# A minibinder for calcium/calmodulin dependent protein kinase II

This site asks a binder to cover exposed aromatic and aliphatic side chains while also accommodating the charged residues among them. Burying nonpolar surface is generally favorable, but a charge that loses its water needs a partner in return. The target is calcium/calmodulin dependent protein kinase II from Hyphomicrobiales, possibly a single domain of it, and the binder is a 75-residue helical miniprotein. All structures and outcomes here are computed estimates of binding, with nothing measured.

Target sequence: MVANYAPDAVLLPTLSKKVRYTQKEREDYFRGFLKKKPVGHIDSRTIRTGCNEALDTGTYTFTFGDGSKAAARYTFTYGWNGKNWVITSHHSSAMPQ

Starting binder: MPPPFTEDEASFLQYSAMLSELAELYEEVDDPEDRRYAARFARIILREVRKLRVADPERKERVIRDFERAFEELQ

Predicted structure:
Amino acid sequence: MVANYAPDAVLLPTLSKKVRYTQKEREDYFRGFLKKKPVGHIDSRTIRTGCNEALDTGTYTFTFGDGSKAAARYTFTYGWNGKNWVITSHHSSAMPQ
Amino acid sequence: MPPPFTEDEASFLQYSAMLSELAELYEEVDDPEDRRYAARFARIILREVRKLRVADPERKERVIRDFERAFEELQ
């Protein structure tokens, strides 16, 4: 895995609020998402930084091959591990299509 | 002391995470259409990564090469 992750970082693509999903179910959902041919854009973004940590929050919109759209809010947190900035957590909440 | 955390640094980490997920999916799927779509999205993301002004440009270059090798269609 790339050096950009903390070992316990959570990366949840737009699975929203179904935290009980297994890893296989999240992978199956992500695979199904790609088949819809999404193109994503960040619509708004705010970054706040402290000494060894940072917060990145905003909104993004996906446009799919059938012309439909999905918007979501996101939050990423980051930490400095002494050598690199790494993602420490990620949360996203999307509205169902 | 950490280097400044900029929008480009945040995007680099996010895009790298997305590429890692796509590479794992690409390795798992057998359907050629699914593999082609994963590689197409990886190409779009890598193109954005190249535009980023990061604190360690040599690390950025290594990450780009590693992901380009992970997707057969990009070689």

The binder's N-terminal loop and the start of its helix 1 lie against the target's strands, around Arg45, Tyr78 and Trp85. The rest of helix 1, together with helix 2, meets the target's helical face, from Glu27 to Lys35. Each trial mutates the baseline, meaning the best design so far, and is compared with it.

## The helical face and the N-terminal loop

Trial 1 makes L25Y in helix 1, and predicted affinity increases. Leu25 lies against the target's Arg31 and Leu34, whereas Tyr25 rests on Leu34 and Lys35. The binder's Tyr37 also picks up target Pro38. The ring may make a useful cover for the leucine and the hydrocarbon stem of the lysine. Tyr25 enters the baseline.

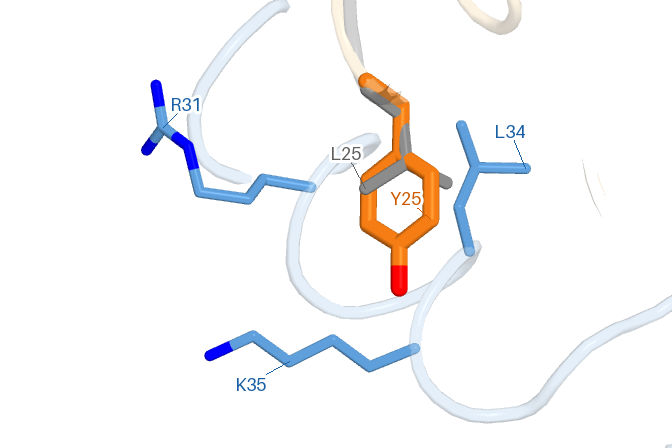
L25Y near target Arg31, Leu34 and Lys35, with the old binder overlaid on the new pose, the old side chain gray, the new one orange and target residues blue. The close-ups each come from a single predicted structure, whose polar contacts are dashed; the text follows the consensus of the predictions, so the two can differ.

Trial 2 combines F5W in the loop with L22V in helix 1, and predicted affinity holds about level. Trp5 keeps the phenylalanine's contacts with target Thr49, Ala54, Tyr78 and Trp85 but loses Ile47, while Val22 still reaches Leu34. The backbone hydrogen bond from binder Pro3 to Trp85 disappears, so the larger ring may unsettle the loop. The baseline is unchanged.

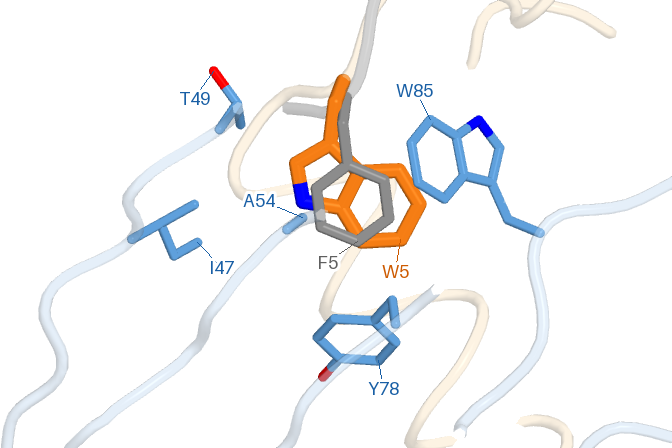
F5W among target Ile47, Thr49, Ala54, Tyr78 and Trp85.

With E24R in helix 1 and R40W in helix 2, trial 3 outperforms the baseline in silico. Glu24 sits close to the like charge of target Glu27, and Arg24 turns that pairing into a salt bridge. Arg40 has no steady partner, while Trp40 settles against target Val39. Either relief of repulsion or added nonpolar contact could account for the gain. Both mutations are carried forward.

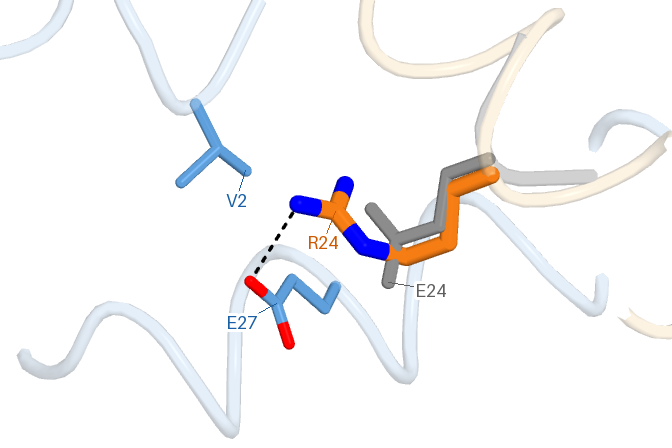
E24R with target Val2 and Glu27.

## Around Arg45 and Leu34

Predicted affinity falls in trial 4, which pairs E7D with R24Q, both in helix 1. In the baseline, Glu7 touches target Ile47 and forms a salt bridge with Arg45; the shorter Asp7 retains only Ile47. Gln24 hydrogen-bonds to target Glu27 but offers no opposite charge. Weaker charge pairing is a plausible cause, although the pose also shifts. Neither mutation is kept.

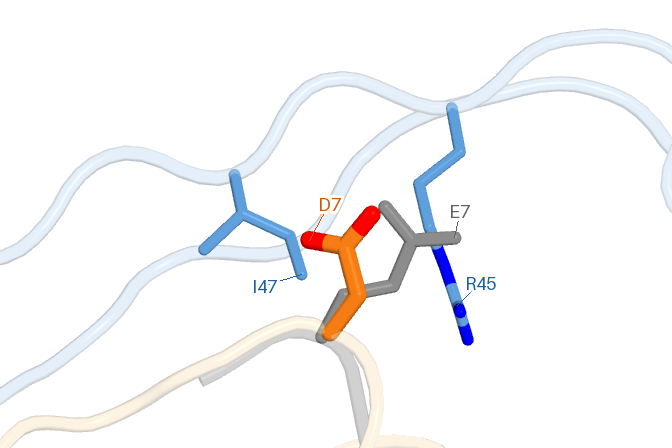
E7D beside target Arg45 and Ile47.

Trial 5 tries Y25L with E33K in helix 2, leaving predicted affinity essentially unchanged. Leu25 keeps target Lys35 but gives up Leu34, and binder position 33 only grazes target Lys37 with either charge. The contacts do not explain why undoing trial 1 has no evident cost here. The baseline keeps Tyr25.

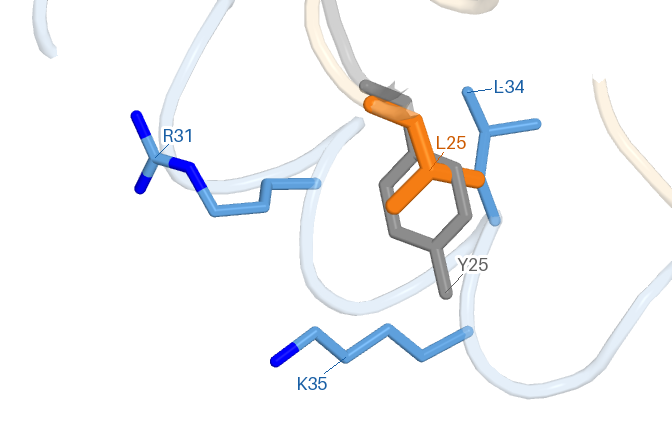
Y25L near target Arg31, Leu34 and Lys35.

In trial 6, Y25L comes with F41A in helix 2, and the design performs on a par with the baseline in silico. This time Leu25 holds target Leu34 and loses Lys35. Ala41 is too small to maintain the phenylalanine's contact with target Val39. Neither ring appears essential in this setting, which tempers the lesson of trial 1. The baseline stays.

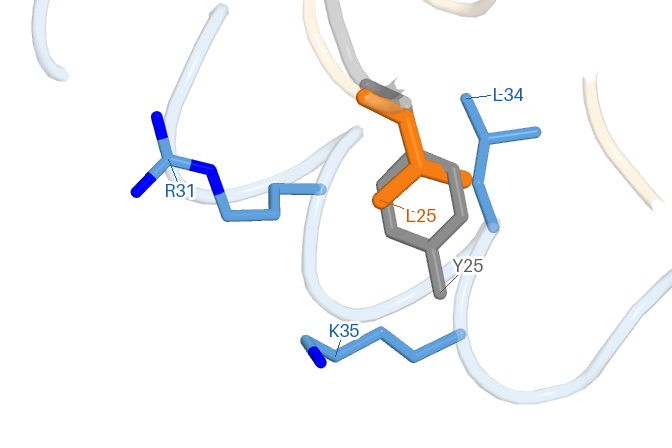
Y25L with target Arg31, Leu34 and Lys35.

Trial 7 joins E7D to Y25F, with no clear change in predicted affinity. Asp7 again lacks the salt bridge to target Arg45, while Phe25 covers Leu34 and Lys35 as tyrosine does, suggesting that the hydroxyl is dispensable. The mutations could both be nearly neutral or could offset each other. Neither is adopted.

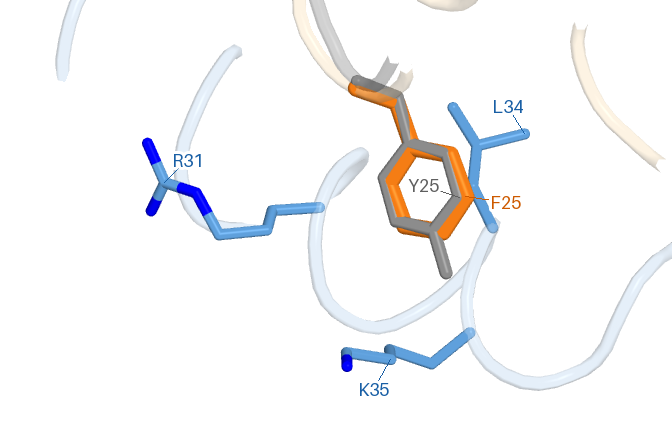
Y25F against target Arg31, Leu34 and Lys35.

## Helix 1 and the target's strands

M18L, alone in trial 8, leaves predicted affinity about where it is. Met18 only brushes target Leu34, whereas Leu18 meets target Leu11 and Leu12. Meanwhile, the binder's Leu13 trades target Asn4 for Val86 and Ile87. The added nonpolar contacts bring no evident benefit, and Met18 remains.

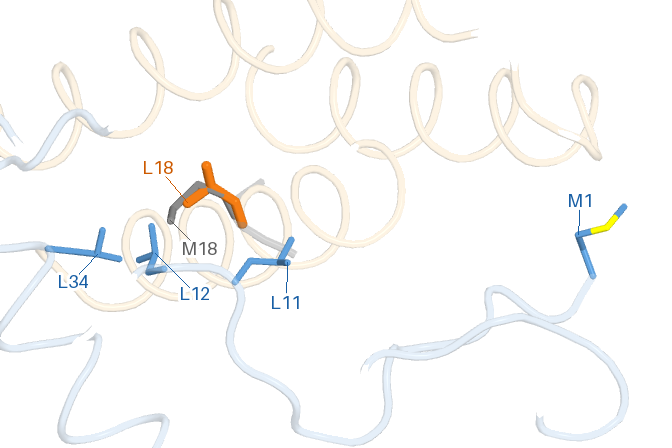
M18L among target Met1, Leu11, Leu12 and Leu34.

Trial 9 introduces Q14E and E28D, and predicted affinity is similar to the baseline's. Gln14 hydrogen-bonds to target Arg45, Asp56 and Tyr78 and lies against Phe76. Glu14 retains Tyr78 and Phe76 and forms a salt bridge with Arg45, but also brings negative charge close to Asp56, so attraction and repulsion may cancel. Asp28 preserves the salt bridge to target Arg31. Both mutations are set aside.

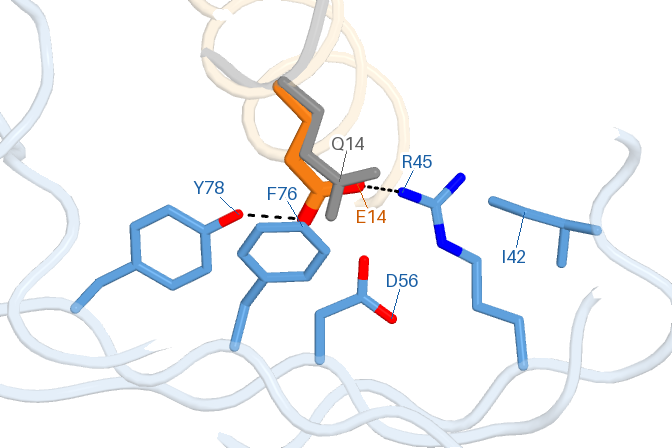
Q14E amid target Ile42, Arg45, Asp56, Phe76 and Tyr78.

The F5Y and E7D pair of trial 10 underperforms in silico. Tyr5, like the earlier tryptophan, loses target Ile47 while keeping the rest of the pocket, and Asp7 gives up Arg45. Since E7D is tolerated in trial 7, a hydroxyl in this largely nonpolar pocket may contribute to the decline, but neither mutation is isolated. Phe5 and Glu7 stay.

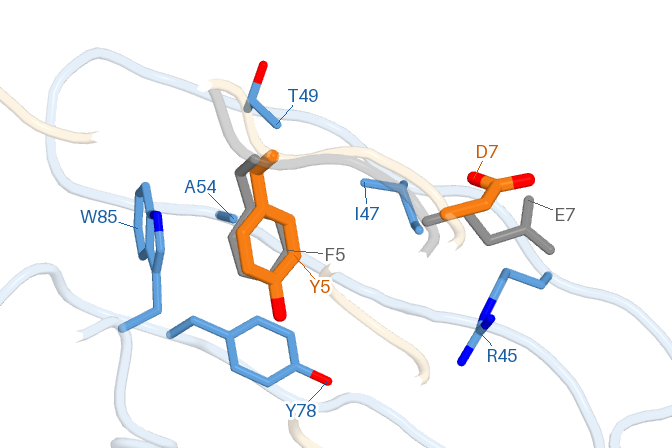
F5Y and E7D with target Arg45, Ile47, Thr49, Ala54, Tyr78 and Trp85.

For trial 11, T6I in the loop accompanies S16H in helix 1, and predicted affinity is little changed. Thr6 and Ser16 make only glancing contact with target Ile47 and Asn4, respectively, and their replacements find no steady partner. Both positions seem peripheral, and the baseline stands.

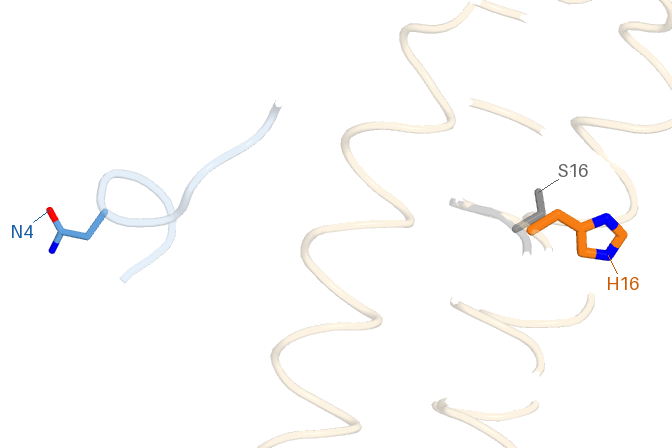
S16H near target Asn4.

Trial 12 makes S11D and Y25F, and predicted affinity rises. Ser11's hydrogen bond to target Arg45 becomes a salt bridge from Asp11, although the binder's Gln14 loses its own bond to that arginine. Phe25 adds target Arg31 to Leu34 and Lys35, and binder Glu9 gains contact with target Trp85. A second carboxylate alongside Glu7 should suit the arginine, but the phenylalanine may share the credit. Both mutations join the baseline.

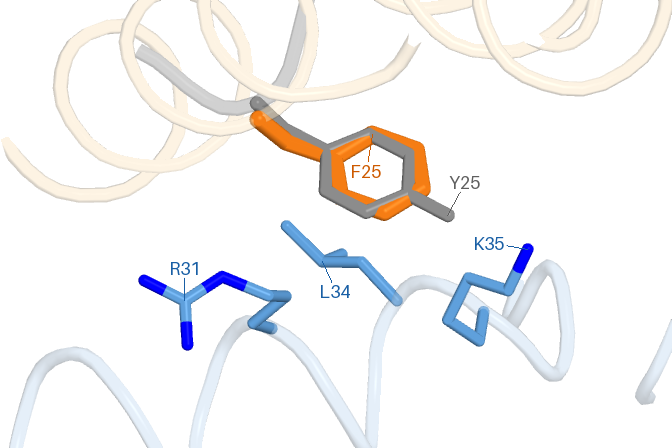
Y25F beside target Arg31, Leu34 and Lys35.

## The helical face and its charged rim

Predicted affinity decreases with E7D and E21D, the helix 1 mutations of trial 13. Asp7 loses target Arg45, while Asp21 still touches target Phe30 as Glu21 does. The missing salt bridge is the visible difference, though aspartate's lower helix propensity could matter at both positions. The glutamates are retained.

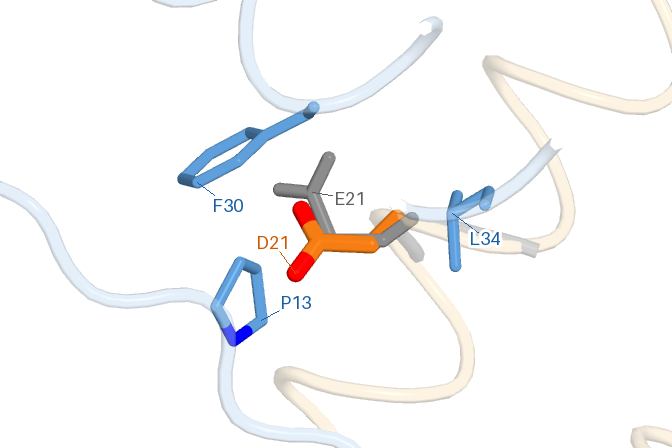
E21D near target Pro13, Phe30 and Leu34.

Trial 14 tests E28R alone, and it underperforms the baseline in silico. Glu28 forms a salt bridge with target Arg31, whereas Arg28 hydrogen-bonds to target Gln23 instead. The pose shifts, with binder Phe25 leaving Lys35 for Glu27 and Phe30. Aspartate's tolerance here in trial 9 supports the inference that Arg31 favors a negative partner. Glu28 stays.

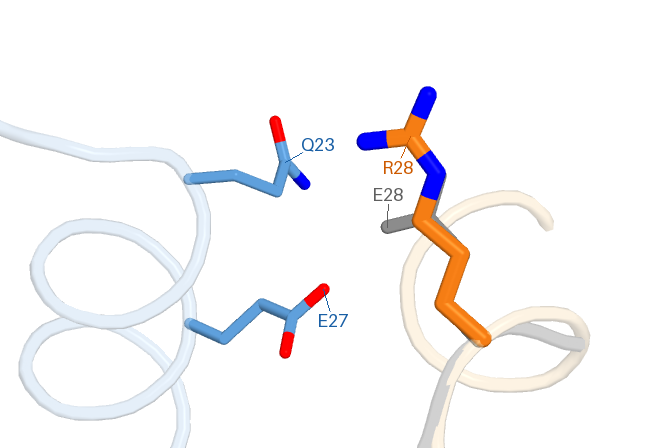
E28R with target Gln23 and Glu27, the old binder overlaid on the new pose.

In trial 15, F25Y is paired with F71L in a loop near the binder's C-terminus, and predicted affinity falls. Tyr25 keeps target Arg31 and Leu34 but swaps packing on Lys35 for a hydrogen bond to its backbone. The binder's Asp34 also stops packing against that lysine. Position 71 has no steady target contact in either form, so any effect there is probably indirect, perhaps through the binder's fold. The cause is unresolved, and neither mutation is kept.

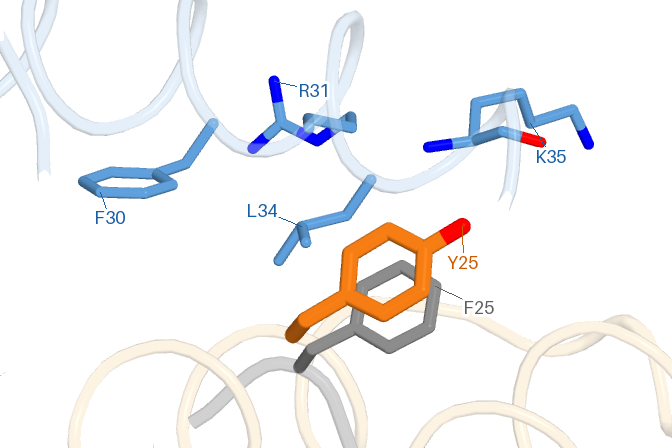
F25Y among target Phe30, Arg31, Leu34 and Lys35.

Trial 16 places Y37N and F41E in helix 2, and predicted affinity stays roughly the same. Tyr37 rests on target Lys37 and Pro38 and hydrogen-bonds to the proline's backbone; Asn37 instead touches Leu34 and hydrogen-bonds to Lys37. Position 41 moves from target Val39 to Leu34 and Pro38. In the shifted pose, binder Glu21 gains a salt bridge to target Arg26 while Glu7 loses its bridge to Arg45, so gains may balance losses. The baseline is unchanged.

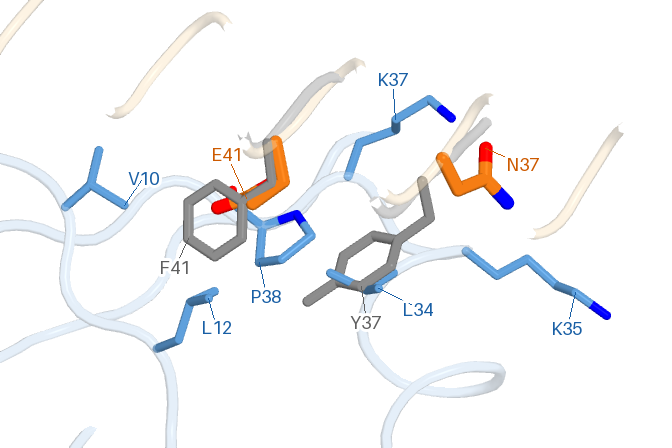
Y37N and F41E with target Val10, Leu12, Leu34, Lys35, Lys37 and Pro38, the old binder overlaid on the new pose.

## The complete interface

The best design is that of trial 12, carrying S11D, E24R, L25F and R40W relative to the start. Its predicted affinity is far higher than the starting binder's, and its interface is modelled with confidence.

Final binder: MPPPFTEDEADFLQYSAMLSELARFYEEVDDPEDRRYAAWFARIILREVRKLRVADPERKERVIRDFERAFEELQ

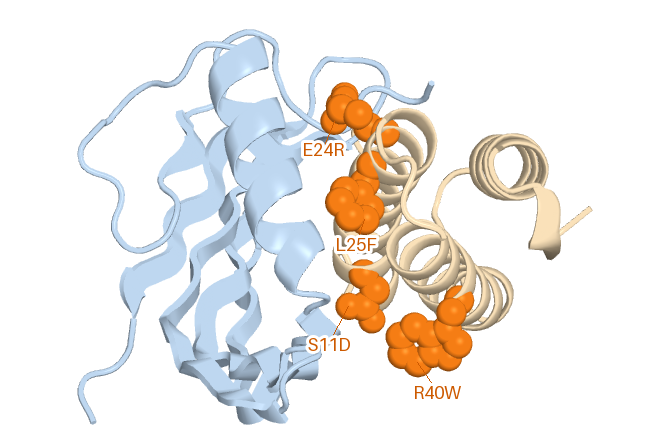
The final complex, with the target pale blue, the binder pale orange and side chains that differ from the start shown as orange spheres.

On the target's strands, the predictions favor nonpolar cover. Binder Pro2 and Pro3 lie on Trp80 and Trp85, Phe5 fills the pocket from Ile47 to Trp85, and Leu13 covers Tyr78, Val86 and Ile87. Neutral, polar Gln14 suits Asp56 and Tyr78. On the helical face, Phe25 spans Arg31, Leu34 and Lys35, though leucine is sometimes tolerated there. Trp40 rests on nearby Val39, while the rings at binder positions 37 and 41 appear replaceable.

Around these patches, the predictions favor complementary charge: binder Glu7 and Asp11 for Arg45, Arg24 for Glu27, and an acid at position 28 for Arg31. The clearest thing to avoid is arginine at position 28. Shortening Glu7 is also suspect, though it is never tested alone, and larger rings at position 5 show no predicted benefit.